# Nanobody design review: Conserved domain protein

The target was Conserved domain protein, of which the sequence below may be one domain.

Target sequence: MKVVVKLFGGIKSEKDFPRNEEKDLIVETEKPLTIYELIDFLSLNKKPFIVVLNGVILTNLSIQIKDGDEISLFPPIAGG

Starting nanobody, numbered sequentially rather than by an antibody scheme: QLQLVESGGGLVQPGGSLRLSCEASGFTFSDYFMAWYRQAPGKQRELVALISPDDDTLYADSVKGRFTISRDNAKNTVYLQMNSLRPEDTAIYYCAKISQDRSGFITQYWGKGTPVTVSS

Predicted complex (target, then binder):
Amino acid sequence: MKVVVKLFGGIKSEKDFPRNEEKDLIVETEKPLTIYELIDFLSLNKKPFIVVLNGVILTNLSIQIKDGDEISLFPPIAGG
Amino acid sequence: QLQLVESGGGLVQPGGSLRLSCEASGFTFSDYFMAWYRQAPGKQRELVALISPDDDTLYADSVKGRFTISRDNAKNTVYLQMNSLRPEDTAIYYCAKISQDRSGFITQYWGKGTPVTVSS
Repeated sequence: MKVVVKLFGGIKSEKDFPRNEEKDLIVETEKPLTIYELIDFLSLNKKPFIVVLNGVILTNLSIQIKDGDEISLFPPIAGG
Repeated sequence: QLQLVESGGGLVQPGGSLRLSCEASGFTFSDYFMAWYRQAPGKQRELVALISPDDDTLYADSVKGRFTISRDNAKNTVYLQMNSLRPEDTAIYYCAKISQDRSGFITQYWGKGTPVTVSS
């Protein structure tokens, strides 16, 4: 499984990942992950991000990602 | 009280352009994500474009390169410039404020919408 992760608002993963030409992270795993598990895999699990999956703002982060998915992470609104 | 008032919709031929405006009031506009959604007859409302407080943008694949979202914090207004319009862009377009509570729960507030029809 291979997905593209876009990080906005100065969000940075502590881990190194390959990047595409647009500087998005390329994330490969052996098995599918939920959005929760992806955020944990990126070592970002301390923040309540705004998550957009394939152009849909998510209210449910238990959704399983698929090969070819595009995920965008934005910082939370008003420091909640 | 929170208000979002969309304008600028109408009838346009394929290949034409429209600029939608959304005037916001009742909240600190510059602090929030704003978005444009659309809903075609018989379809679910879908995100068209999103803009962050820091002017980062995200677009639906179907509109990339044709639509541009922007904001003017001094006027509490968000815009959608729609170029190279196609019949499949026909929909009611809604301006939305994206809210997040202390638990991280996302809710969307939107106005009454402005209709856009792309037809010869």

All structures and outcomes here were predicted rather than measured, and real binding may differ.

## 1. R102L/I106Q

The CDR3 double mutant R102L/I106Q was inferior by the score to the starting design, which remained the baseline. Binder R102 had made no lasting contact, while I106 had rested against target T59. The mutant could not be placed reliably on the target. A polar amide at 106 may have packed less well than isoleucine, but the two mutations were not tested separately.

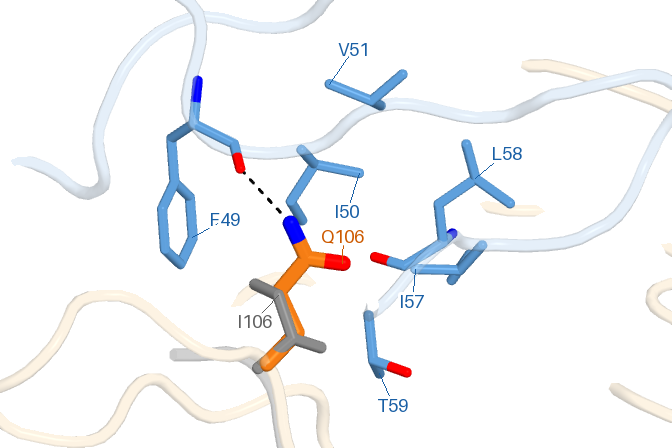
I106Q near target F49, I50, V51, I57, L58 and T59, with the old side chain gray, the new one orange and target residues blue. Dashes in these pictures mark polar contacts in a single prediction; some don't hold up in repeat predictions, and the text doesn't count them.

## 2. F105Q

F105Q, also in CDR3, was superior by the score and became the baseline. Neither the phenylalanine nor the glutamine touched the target consistently, so the contacts did not explain the gain. One possibility was that a polar side chain suited this part of the loop better than an unpartnered hydrophobic ring.

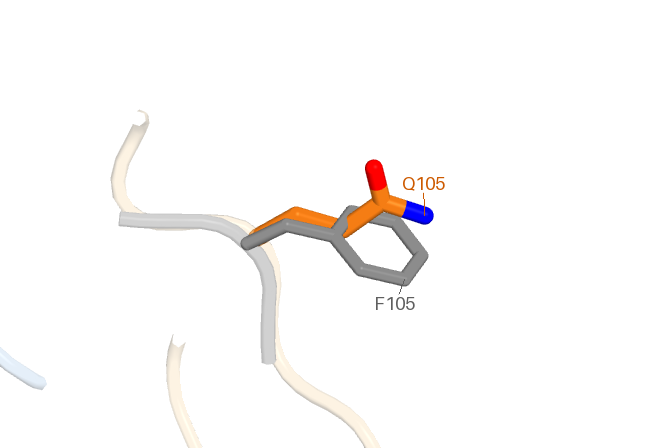
F105Q, with no target residue near enough to be drawn.

## 3. F33D

By the score, the CDR1 mutant F33D was far inferior, and it was discarded. Binder F33 had packed against target I50, F74 and I77, whereas the aspartate mutant had no dependable binding pose. Burying a short, charged side chain in this hydrophobic patch probably carried a desolvation cost on top of the lost packing.

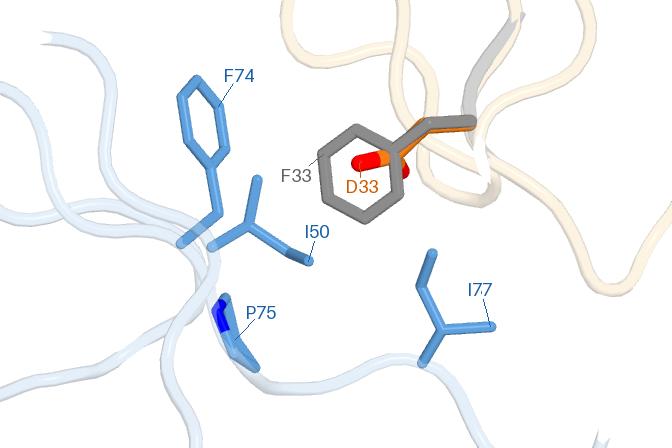
F33D laid onto the baseline pose, beside target I50, F74, P75 and I77.

## 4. S103G

S103G left the score about level and was not adopted. Serine and glycine at this CDR3 position both only grazed target P48, which suggested that the serine hydroxyl contributed little to the interface.

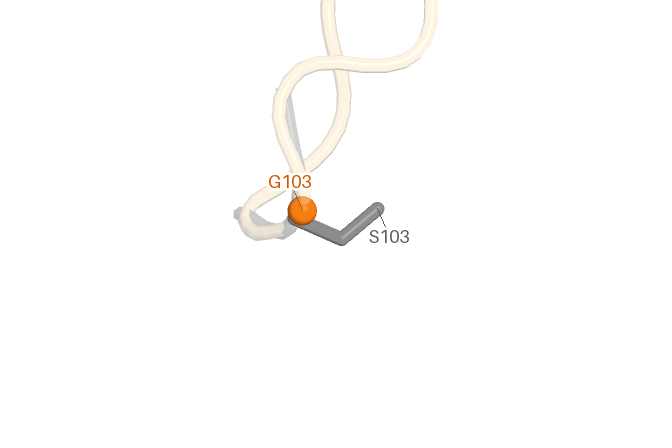
S103G, with no target residue within drawing distance.

## 5. L50D

The CDR2 mutation L50D gave a design far inferior by the score, so leucine stayed. Binder L50 had lain against target I57 and F74, and with aspartate the predicted complex became uncertain. The likely cause was that these nonpolar neighbors offered a carboxylate nothing to replace its surrounding water.

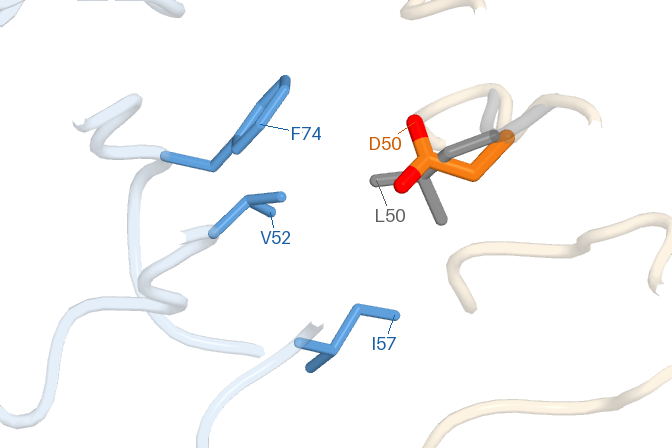
L50D superimposed on the baseline pose, with target V52, I57 and F74.

## 6. D31R

D31R in CDR1 scored about the same as the baseline and was not carried forward. Binder D31 had brushed target I77. The longer arginine also reached target G79 and G80, but only lightly, so reversing the charge at this edge of the interface appeared to matter little.

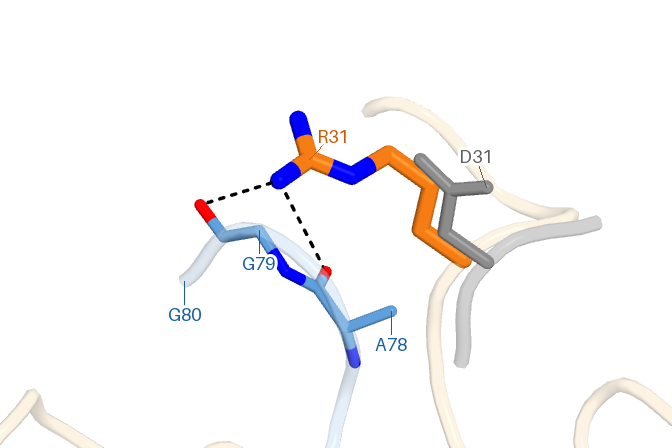
D31R beside target A78, G79 and G80.

## 7. D31L

D31L was comparable to the baseline by the score, and aspartate was retained. Like the aspartate, the leucine made only glancing contact with target I77. With acidic, basic and hydrophobic residues all faring alike, binder position 31 seemed too peripheral to have a preference.

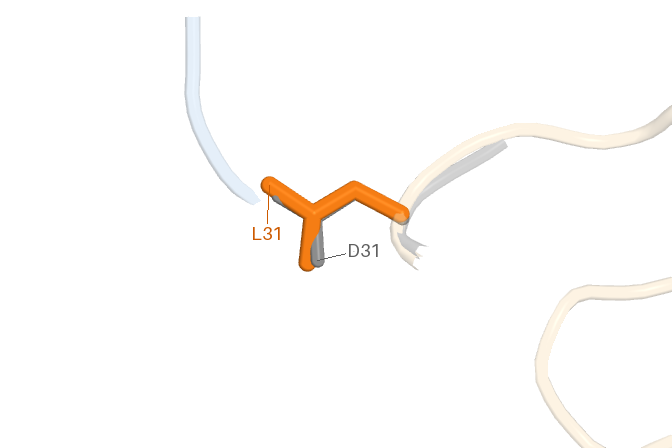
D31L, with no target residue close enough to appear.

## 8. D56V/Q100W

D56V/Q100W, spanning CDR2 and CDR3, was far inferior by the score and was dropped. Binder D56 had packed against target F8 and hydrogen-bonded to the G9 backbone. Binder Q100 had hydrogen-bonded to the backbone of target P48 and I77 while contacting I50 and I77.

No reliable pose emerged for the mutant. Valine lacked a side-chain hydrogen-bonding group, and tryptophan may have been too bulky for the glutamine's site, but either mutation or both could have caused the loss.

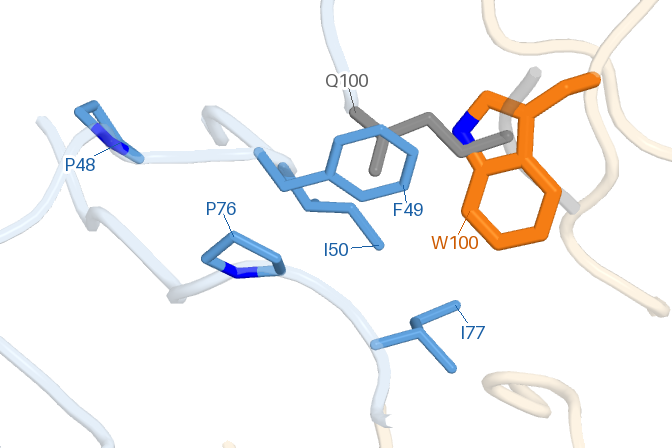
Q100W among target P48, F49, I50, P76 and I77.

## 9. L58V

The CDR2 mutant L58V was inferior by the score, leaving the baseline unchanged. Leucine had spanned target V52 and F74, while valine kept only F74, and binder L50 lost its own contact with that ring. New contacts formed from binder S52 to target F74 and from binder Q100 to target P76, along with a salt bridge between binder K64 and target E70. These apparently did not make up for the shorter side chain's reduced reach.

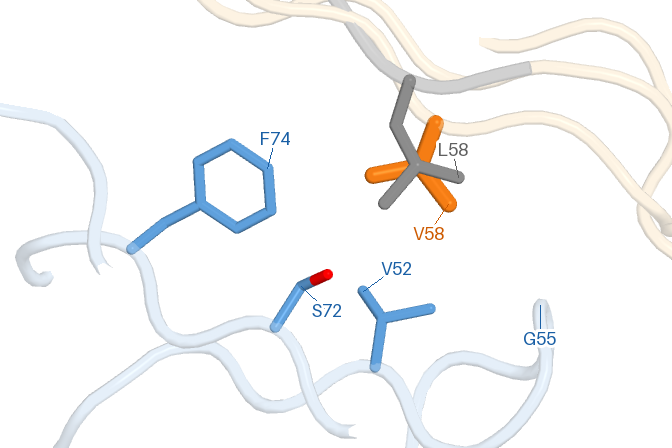
L58V near target V52, G55, S72 and F74.

## 10. P53Y

With P53Y in CDR2, the design was superior by the score, and the mutation joined F105Q in the baseline. The proline had made no persistent contact. Tyrosine lay along target P75, P76 and I77 and hydrogen-bonded to the P76 backbone. The gain plausibly came from pairing an aromatic ring with proline rings while also satisfying a polar backbone group.

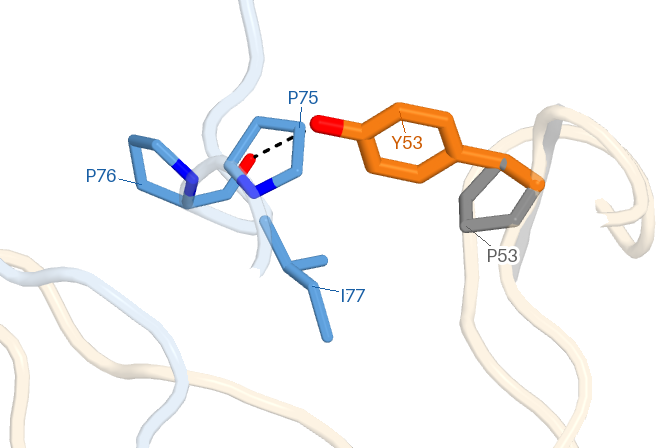
P53Y alongside target P75, P76 and I77.

## 11. D56S

D56S proved far inferior by the score and was rejected. Binder D56 had contacted target F8 and the backbone of G9, but the serine mutant could not be positioned with confidence. Although polar, serine may have been too short, or too weak an acceptor, to replace the carboxylate. This single mutant showed that position 56 mattered even with binder Q100 intact.

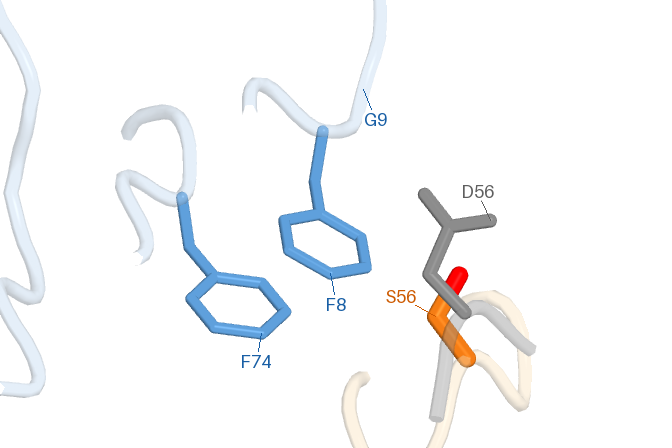
D56S near target F8, G9 and F74.

## 12. F33Y

F33Y was inferior to the baseline by the score and was not kept. The ring still packed against target I50, F74 and I77, and it added a hydrogen bond to the P75 backbone. Binder L47, Y53 and Q105 gained contacts with target I57, A78 and T59 respectively, while binder Q100 lost its packing against target I50. The contacts alone did not account for the decline, though burying a hydroxyl may have cost more than its hydrogen bond returned.

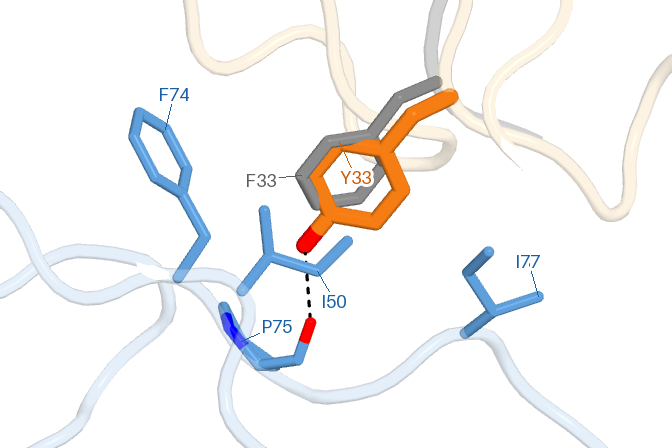
F33Y beside target I50, F74, P75 and I77.

## 13. Y53H/I98Y

The score rated Y53H/I98Y far inferior, so the baseline stood. Binder Y53 had covered target P75 through I77, and I98 in CDR3 had sat against target I57 and I77. The double mutant had no trustworthy placement. Histidine offered a smaller, more polar ring, and tyrosine at 98 may have crowded the interface, but their effects could not be separated.

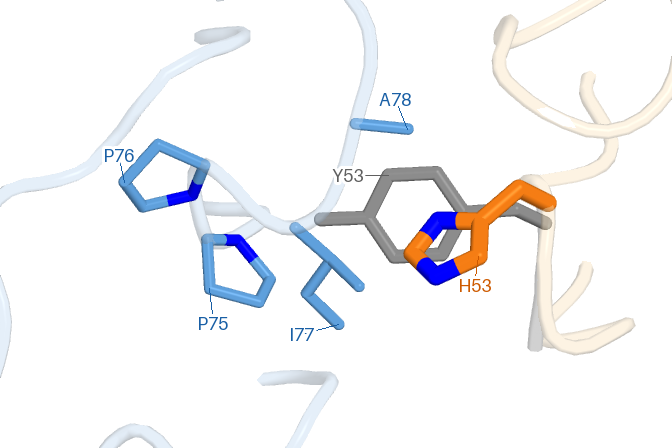
Y53H with target P75, P76, I77 and A78.

## 14. F33M

F33M came out inferior by the score, and phenylalanine remained. Methionine held on to target I50 and F74 but not I77. Binder Y53 lost its hydrogen bond to target P76, and binder Q100 traded its hydrogen bond to target P48 for one to F49 and ceased packing against I50. A flexible hydrophobic chain seemed only a partial substitute for the flat ring.

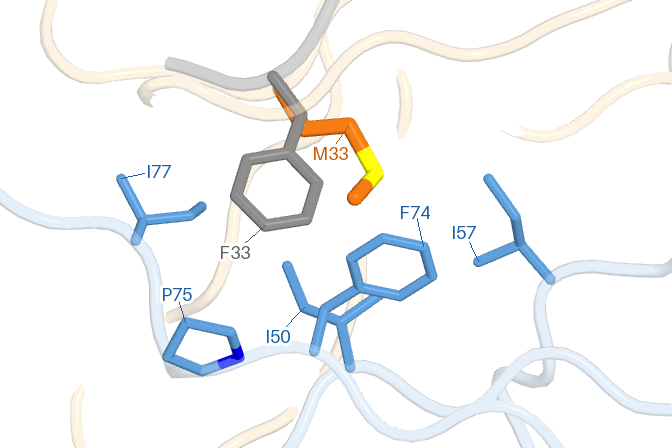
F33M among target I50, I57, F74, P75 and I77.

## 15. F33I

Judged by the score, F33I was far inferior and was set aside. Isoleucine kept only target F74 among the ring's partners. Binder I98 and I106 picked up target I50, and binder Y53 reached target A78. However, the hydrogen bonds from binder D56 to target G9 and binder Q100 to target P48 disappeared, as did Q100's packing on target I50. Hydrophobicity alone appeared insufficient at 33, where a short, branched side chain probably could not span the patch.

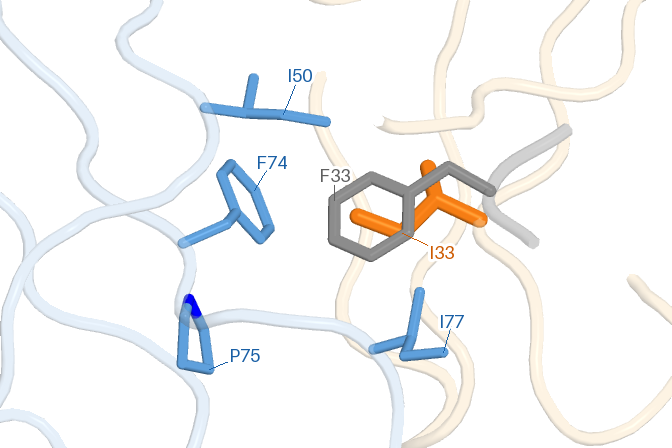
F33I next to target I50, F74, P75 and I77.

## 16. S103G/I106V

The CDR3 double mutant S103G/I106V was superior by the score and became the baseline. Binder position 103 had no stable contact before or after. Binder I106 had packed against target I57 and T59, whereas valine only skimmed I50, I57, L58 and T59, and binder Q105 gained a hydrogen bond to the target T59 backbone.

The smaller residues may have let the loop settle differently. S103G alone had been neutral, which hinted at a role for I106V, but that test used an earlier baseline and a joint effect remained possible.

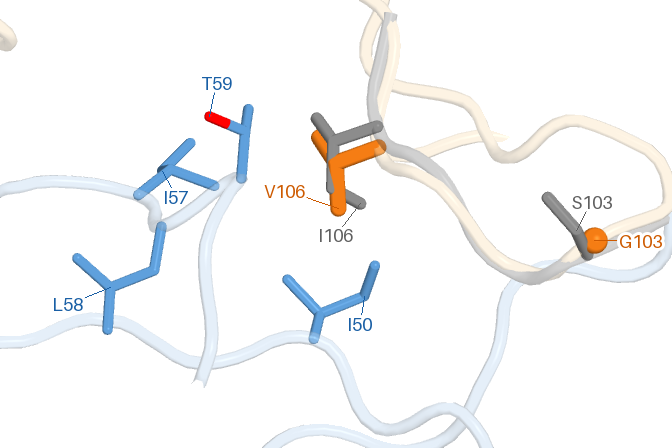
S103G/I106V with target I50, I57, L58 and T59.

## The resulting design

The best design carried P53Y/S103G/F105Q/I106V. It was far superior to the start by the score, and its interface was predicted with confidence.

Final sequence: QLQLVESGGGLVQPGGSLRLSCEASGFTFSDYFMAWYRQAPGKQRELVALISYDDDTLYADSVKGRFTISRDNAKNTVYLQMNSLRPEDTAIYYCAKISQDRGGQVTQYWGKGTPVTVSS

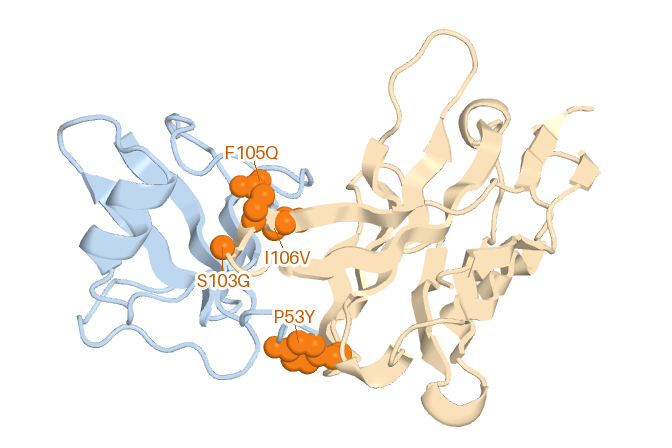
The whole final complex, with the target pale blue, the binder pale orange and side chains that differ from the start as orange spheres.

## What the predictions favored

The predictions favored hydrophobic coverage of target I50, V52, I57, F74 and I77. Binder F33, L50, L58 and I98 supplied it, supported by Y32, L47 and S52. Phenylalanine was the best residue tried at 33, and leucine was preferred at 50 and 58.

Around that core, they favored side chains able to hydrogen-bond to the target backbone: binder Y53 at target P76, Q100 at target P48 and I77, and Q105 at target T59, the last alongside small residues at binder 103 and 106. Aspartate was preferred at binder 56, against target F8, although its hydrogen bond to G9 was absent from the final complex. Binder position 31 tolerated both replacements without benefit.

The changes to avoid, according to these predictions, were a negative charge at binder 33 or 50, a hydroxylated ring or aliphatic chain at 33, and a shorter side chain at 56 or 58.